The target was the phage ABA sandwich domain-containing protein.

Target sequence: MNDQQLLELAAKAASMDPPFDKNGVFSAWVGTVEHGHWWDPLNDDGDALRLAVQLDLLIYSYSAEQKCVAKWFAEGFVVEYWHWNQSQGQGAAMRRAIVRAAAEIGKATP

Starting antibody Fv, numbered sequentially along each chain: VH: QVQLQESGPGLVKPSETLSLTCTVSGFSISGYWWHWVRQAPGKGLEWLGVIDDRGLILYNTPFTSRLTISVDTSKNQFSLKLSSVTAADTAVYYCARDEEGYFGHWGQGTLVTVSS VL: EIVLTQSPDFQSVTPKEKVTITCRASWSVDYYLHWYQQKPDQSPKLLIKHTSELESGIPSRFSGSGSGTDFTLTINSLEAEDAATYYCQQGYSSPYTFGQGTKLEIK

This is the structural model for those sequences.
């Protein structure tokens, strides 16, 4: 699943309005006209955190094992590892775990 | 060096509770994830659930009402209880260590037969 | 849950030949796809982790490839000891799931 598909499903889980298409990439404006930004939970810590809070995700960081976990109660979890994915640091791995968990919730949403 | 060994009764009566313990030696149970997997005779592998010592626990959906997995770090063990068993629960039960989403270390397996 | 479908279910093969076993996932598992060998009355044995990484102690005639939804285990120049059942497994998301298995028999 590419990042656009993940973001579309995550937005569905978050009950977001249909987003503007930004050069063929899913995006949505959040905040006020003067103090907002394009929603980007894969790359923005604030967007990822607000998504995790909205969905009541449980977040685990296993620094010694270089993995991050996002869990939605007794239903499921996803894991991201940063040591063998050279394009990801620890923060990026956690944002991706949060978005992946949100996408799983969105996929299961009618 | 890391060794896992399942132990428990090999015969369980229908409607009773299947109870198994996995003893880990050569390595501390803390900091890793520990899984139960079973295999009915002549069938494939079925994942039952996972536990760690930090509060992570998840059961595969068909088992959520009957399965309890627990960990005892002081004994370096984790355990499985499956209530209300039927003949469909007859299987070889394996404990395994999560490495990075794969299982590099398995117990030898223990056959549990559900029969009157 | 992510369903893994292996092909073939069964294969009878002459020694020294190349064997290919496929695993198809119902949803992308990125590179979190692993392969196991299981002989009768034994525990599964890890062969390949993360799609293509050979586990220590496994002969180099075993290799893995693929990504996303389509994965392949290859045994180059089959040995008699390779008669076993082979399983793929995904660790991408819970529940962890296994393919239904491929039984490999030597002629």
């Amino acid at each position: 699943m590419n990042d656009q598909q993940l973001l579309e499903l995550a937005a569905k889980a978050a009950s977001m309005d249909p987003p503007f298409d930004k050069n063929g990439v899913f995006s949505a404006w959040v905040g006020t006209v003067e103090h907002g930004h394009w929603w980007d939970p894969l790359n923005d810590d604030g967007d990822a955190l607000r998504l995790a809070v909205q969905l009541d995700l449980l977040i685990y960081s296993y620094s010694a094992e270089q993995k991050c976990v996002a869990k939605w109660f007794a239903e499921g979890f996803v894991v991201e590892y940063w040591h063998w994915n050279q394009s990801q640091g620890q923060g990026a791995a956690m944002r991706r775990a949060i978005v992946r968990a949100a996408a799983e919730i969105g996929k299961a949403t009618p | 060096q890391v060794q896992l060994q399942e132990s428990g009764p090999g015969l369980v009566k229908p409607s009773e509770t299947l109870s198994l313990t996995c003893t880990v030696s050569g390595f501390s149970i803390s900091g890793y994830w520990w899984h139960w997997v079973r295999q009915a005779p002549g069938k494939g592998l079925e994942w039952l659930g996972v536990i760690d010592d930090r509060g992570l626990i998840l059961y595969n959906t068909p088992f959520t009402s009957r399965l309890t997995i627990s960990v005892d770090t002081s004994k370096n063990q984790f355990s499985l209880k499956l209530s209300s068993v039927t003949a469909a629960d007859t299987a070889v039960y394996y404990c395994a260590r999560d490495e990075e989403g794969y299982f590099g270390h398995w117990g030898q397996g223990t056959l549990v037969t559900v029969s009157s | 849950e992510i369903v893994l479908t292996q092909s073939p279910d069964f294969q009878s093969v002459t020694p020294k030949e190349k064997v290919t076993i496929t695993c198809r996932a119902s949803w992308s598992v990125d590179y979190y796809l692993h392969w196991y060998q299981q002989k009768p009355d034994q525990s599964p044995k890890l062969l390949i982790k993360h799609t293509s990484e050979l586990e220590s102690g496994i002969p180099s005639r075993f290799s893995g490839s693929g990504s996303g939804t389509d994965f392949t285990l290859t045994i180059n120049s089959l040995e008699a000891e390779d008669a076993a059942t082979y399983y793929c497994q995904q660790g991408y998301s819970s529940p962890y799931t296994f393919g239904q298995g491929t039984k490999l028999e030597i002629k």

All structures described here are computed models, and the binding outcomes are predictions drawn from them, not measurements.

## Mutant 1

VH L58V + VL S94N scored far below the starting sequence. VH L58, in CDR-H2, had rested against target A74 through F77, while VL S94, in CDR-L3, had hydrogen-bonded to the F77 backbone. The mutant could not be placed reliably on the target, and this pair alone did not show which replacement was responsible. The starting design remained the parent sequence.

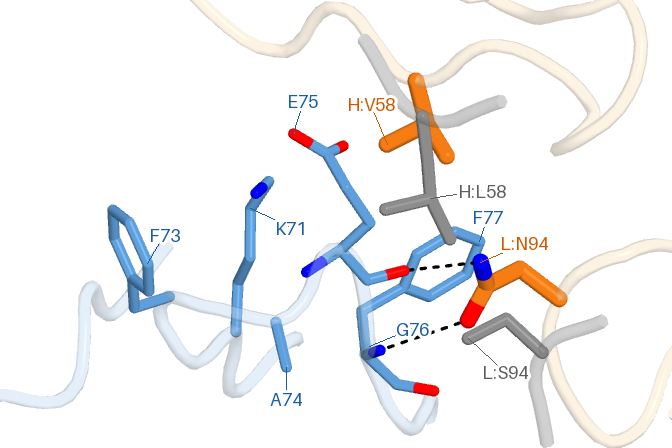
VH L58V + VL S94N near target A74, E75, G76 and F77, with old side chains gray, new ones orange and target residues blue. The close-ups each come from a single predicted structure, whose polar contacts are dashed; the text follows the consensus of the predictions, so the two can differ.

## Mutant 2

VH W33M + VH E100L left predicted binding essentially unchanged and was not kept. In CDR-H1, methionine retained tryptophan's packing against target Y62, V69 and F77, but lost K67, V79 and the Y62 hydrogen bond. In CDR-H3, leucine stayed on target Y81 and exchanged H83 for E65. Losses and gains may have balanced.

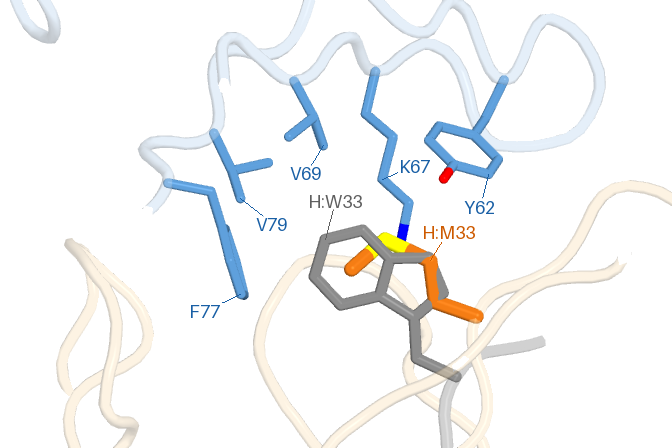
VH W33M beside target Y62, K67, V69, F77 and V79.

## Mutant 3

With VH V50I + VH L58S, predicted affinity rose, and the mutant became the parent sequence. Both CDR-H2 positions still touched target F77, which gained VH W47 as a neighbor and lost VH W33. The serine hydrogen-bonded to the target E75 backbone, and the backbones of VH Y59 and VH G55 bonded to target E75 and Y60, respectively. A small polar residue may have let CDR-H2 settle closer, although neither replacement was tested alone.

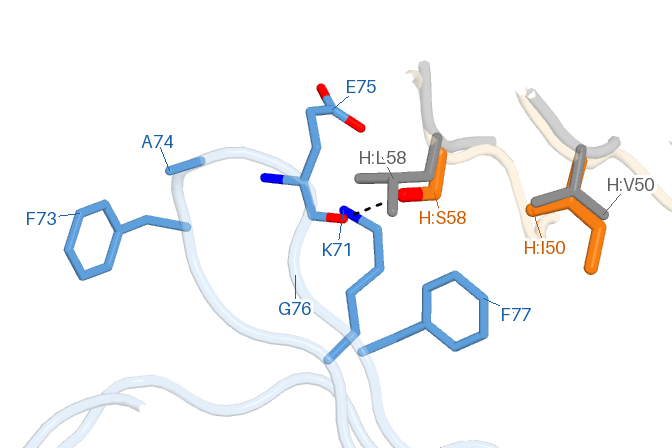
VH V50I + VH L58S with target K71 and the stretch from F73 to F77.

## Mutant 4

VH D98V + VL W27E ranked lower than the new parent sequence. VL W27, in CDR-L1, had lain against target M1, L9 and K107. Glutamate formed a salt bridge with K107, but gave up that packing and sat near the like charge of target E104, probably a poor exchange. VH position 98 made no consistent target contact before or after, so its contribution was unclear.

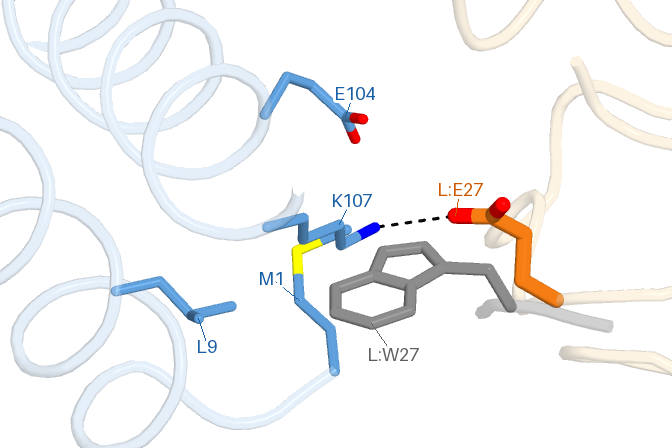
VL W27E among target M1, L9, E104 and K107.

## Mutant 5

VL W27Q + VL S94A reduced predicted binding. Glutamine traded the tryptophan's broad packing for a hydrogen bond to target E104, and VL S28 lost its bond to target M1. Alanine preserved the backbone pairing with target F77, but lacked the hydroxyl that had bonded to the E75 and F77 backbones. Either loss could have mattered.

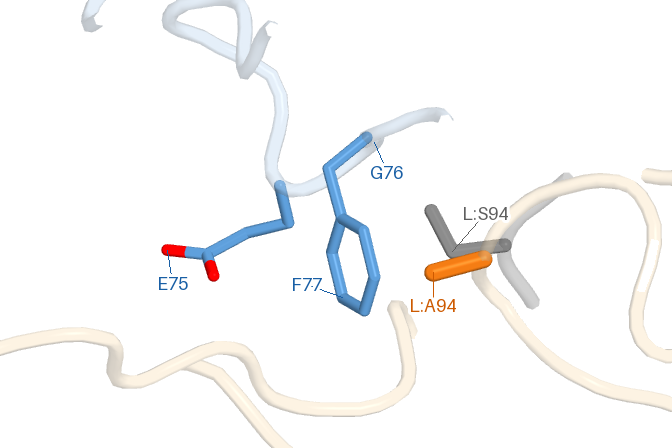
VL S94A next to target E75, G76 and F77.

## Mutant 6

VH L56I made the antibody less likely to bind, by the model. Leucine had only grazed target Y60, Y62, V69 and K71, whereas isoleucine packed against Y60. Other contacts appeared too, but VL S94 lost its hydrogen bond to target E75. Branching near the backbone may have shifted the fit, though the contacts gave no clear explanation.

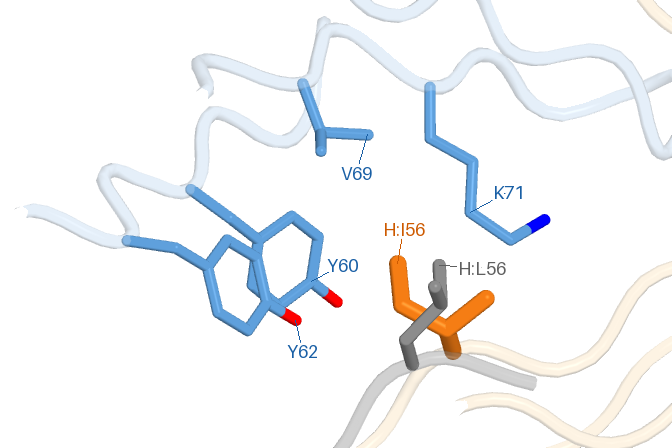
VH L56I facing target Y60, Y62, V69 and K71.

## Mutant 7

VL S94N, this time alone, ranked far lower than the parent sequence and gave no dependable complex. Serine had fitted against the backbone of target E75 and F77, where the larger amide probably lacked room. This replacement could therefore have been enough to account for mutant 1.

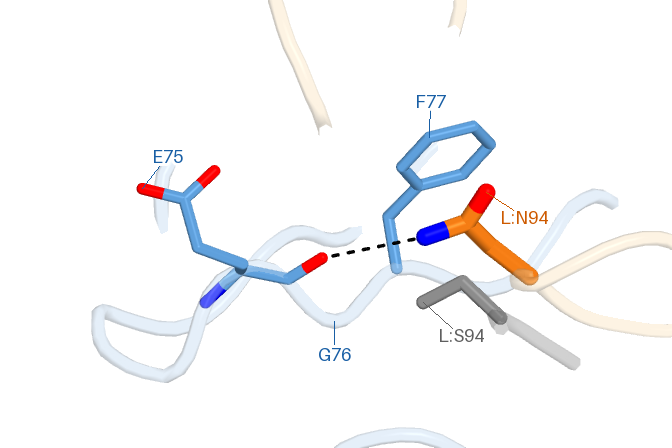
VL S94N alongside target E75, G76 and F77.

## Mutant 8

With VL W27Y, predicted affinity fell. Tyrosine merely brushed target K107 and no longer covered M1 or L9. An aromatic ring alone was apparently insufficient, suggesting that this patch needed the wider surface of tryptophan's indole.

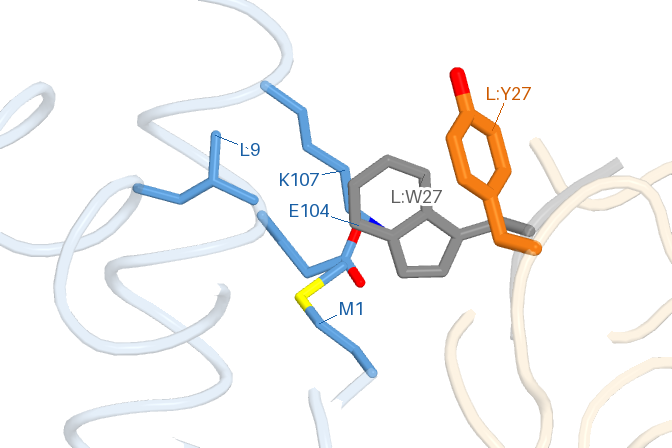
VL W27Y with target M1, L9, E104 and K107.

## Mutant 9

VH I57E scored below the parent sequence. Isoleucine had made only glancing contact with target K71 and E75. Glutamate bonded to K71 through its backbone but gained no salt bridge. Meanwhile, VH R54 lost its salt bridge to target E65, and VL S94 its bond to target E75. The added charge seemingly offered little to offset these losses.

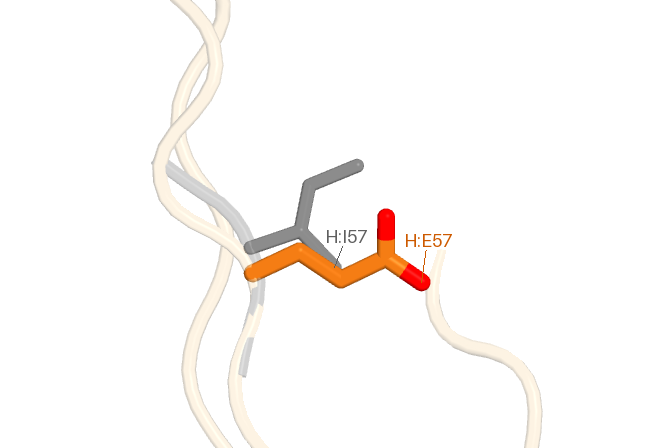
VH I57E, with no target residue near enough to be drawn.

## Mutant 10

VH Y59N + VL S94L sharply reduced predicted binding. Both original residues had hydrogen-bonded to target E75, and the mutant's placement was too uncertain to read new contacts. Crowding by leucine would agree with the result for VL S94N, but a cost from VH Y59N could not be excluded.

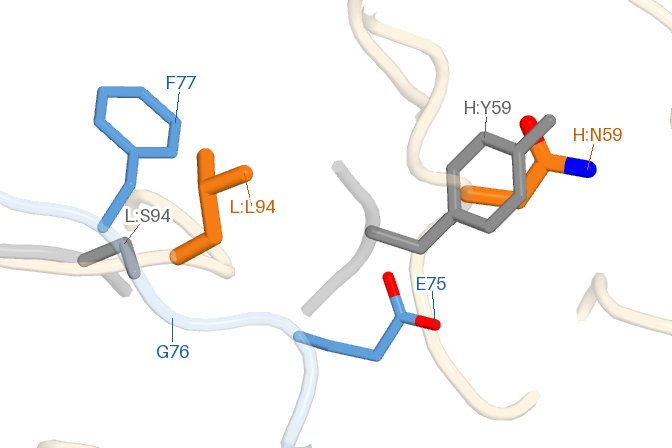
VH Y59N + VL S94L around target E75, G76 and F77.

## Mutant 11

VH W33I + VH E100M ranked higher and became the parent sequence. Isoleucine kept only target Y62 from the tryptophan's contacts, but VH L56 now reached target V69, and VH R54 bonded to the target S61 backbone while losing its E65 salt bridge. Methionine stayed against target Y81, adding a backbone hydrogen bond there and packing against W84. Removing the bulky indole may have let neighboring residues fit better.

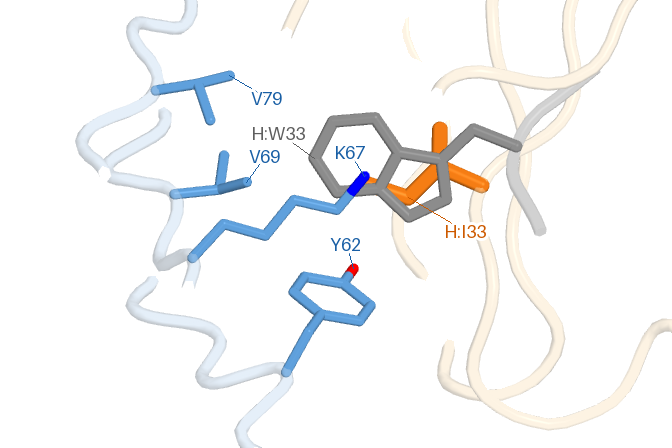
VH W33I opposite target Y62, K67, V69 and V79.

## Mutant 12

With VH G55A + VH L56Y, predicted affinity fell steeply, and no reliable binding arrangement emerged. The glycine backbone had hydrogen-bonded to target Y60, while leucine had rested on Y60 and V69. Alanine might have strained the CDR-H2 turn, or tyrosine might have been too large; the pair did not separate these possibilities.

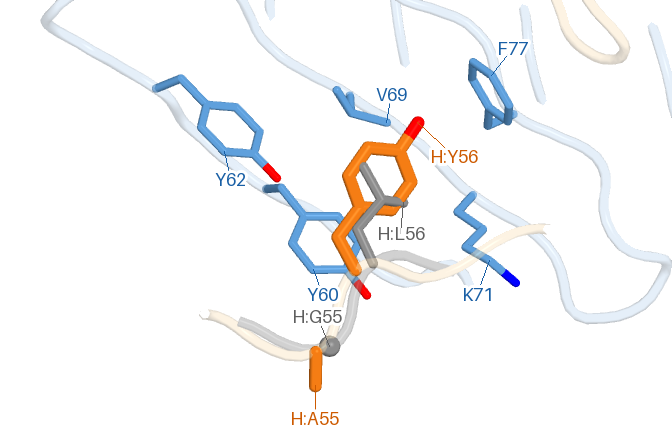
VH G55A + VH L56Y near target Y60, Y62, V69 and K71.

## Mutant 13

The reversion VH M100E scored about level with the parent sequence, so methionine stayed. Glutamate kept the packing and backbone hydrogen bond with target Y81 but lost W84. The W84 contact thus appeared dispensable, which pointed to VH W33I as the likelier source of the gain in mutant 11.

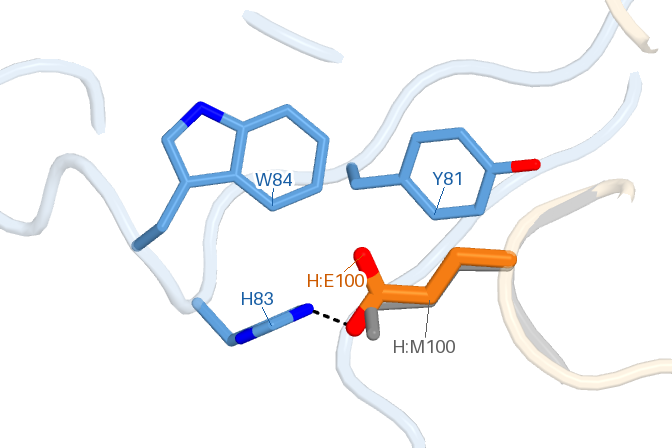
VH M100E beside target Y81, H83 and W84.

## Mutant 14

VL Y96I was less likely to bind, by the model. This CDR-L3 position still touched target F77, and VL Y92 even gained a hydrogen bond to target R100. The contacts alone did not explain the drop, but an aromatic ring may have matched F77 better than a short aliphatic side chain.

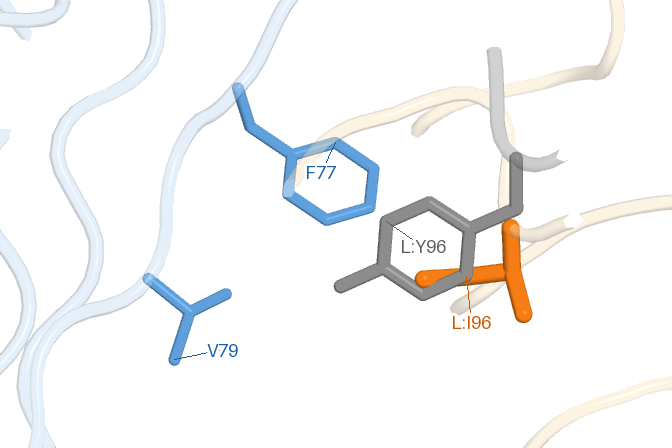
VL Y96I with target F77 and V79.

## Mutant 15

VH D52G + VL Y96M ranked lower than the parent sequence. Aspartate had packed against target Y62 and hydrogen-bonded to it, whereas glycine scarcely reached it. Methionine maintained contact with target F77 but, like isoleucine before it, supplied no ring. Both replacements plausibly contributed.

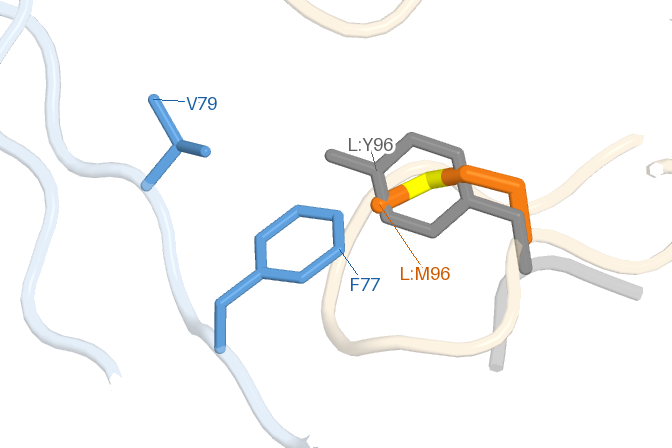
VL Y96M next to target F77 and V79.

## Mutant 16

VH I33F improved predicted binding and was kept. Phenylalanine held target Y62 and recovered K67, V69 and V79, although CDR-H3 lost polar contacts with target K67 and Y81. Tryptophan had reached the same residues, so coverage alone was not the explanation. The smaller ring may have covered these strands while leaving CDR-H2 room to settle.

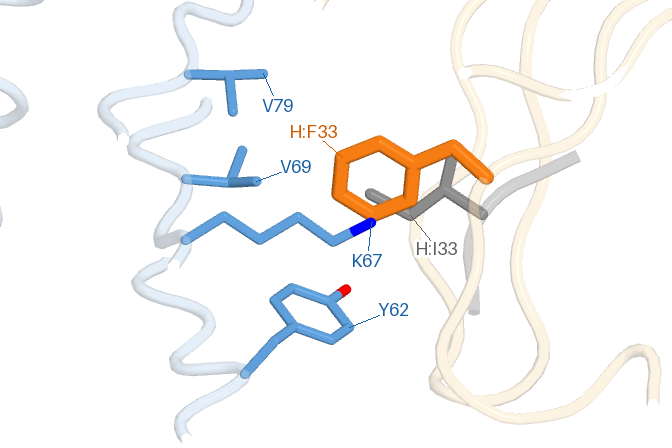
VH I33F against target Y62, K67, V69 and V79.

## The final design

Mutant 16 was the best overall, carrying VH W33F + VH V50I + VH L58S + VH E100M relative to the start. It scored far above the starting design, with moderate confidence in the modeled interface.

Final sequence: VH: QVQLQESGPGLVKPSETLSLTCTVSGFSISGYFWHWVRQAPGKGLEWLGIIDDRGLISYNTPFTSRLTISVDTSKNQFSLKLSSVTAADTAVYYCARDEMGYFGHWGQGTLVTVSS VL: EIVLTQSPDFQSVTPKEKVTITCRASWSVDYYLHWYQQKPDQSPKLLIKHTSELESGIPSRFSGSGSGTDFTLTINSLEAEDAATYYCQQGYSSPYTFGQGTKLEIK

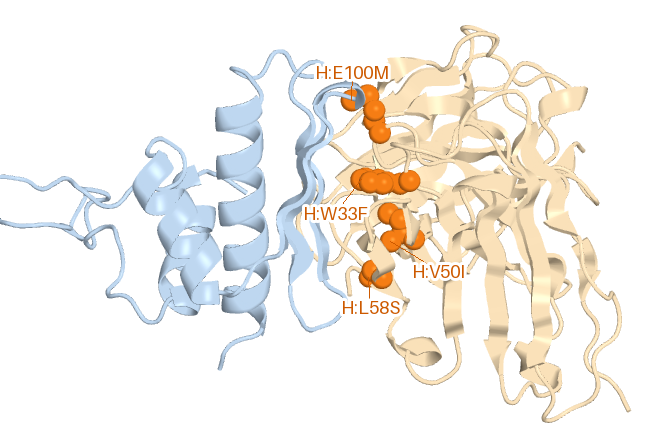
The whole final complex, with the target pale blue, the binder pale orange, and VH F33, I50, S58 and M100 as orange spheres.

## What the target wanted from a binder

The predictions favored a close fit around target E75 to F77. VH W47, VH I50 and the aromatic VL Y96 surrounded F77, while serines at VH 58 and VL 94 hydrogen-bonded to the target backbone. On the strands bearing target Y60, Y62 and V69, the preferred combination was phenylalanine at VH 33 with VH D52, G55 and L56 retained. Near target M1 and K107, tryptophan was favored at VL 27. VH 100, against target Y81, was more permissive, accepting methionine or glutamate about equally.

The clearest thing to avoid, by the model, was a larger side chain at VL 94, followed by enlarging VH 55 and 56 together. Shrinking VL W27, removing the ring at VL 96, or placing isoleucine at VH 56 or glutamate at VH 57 also went with weaker predicted binding, even when new polar contacts appeared.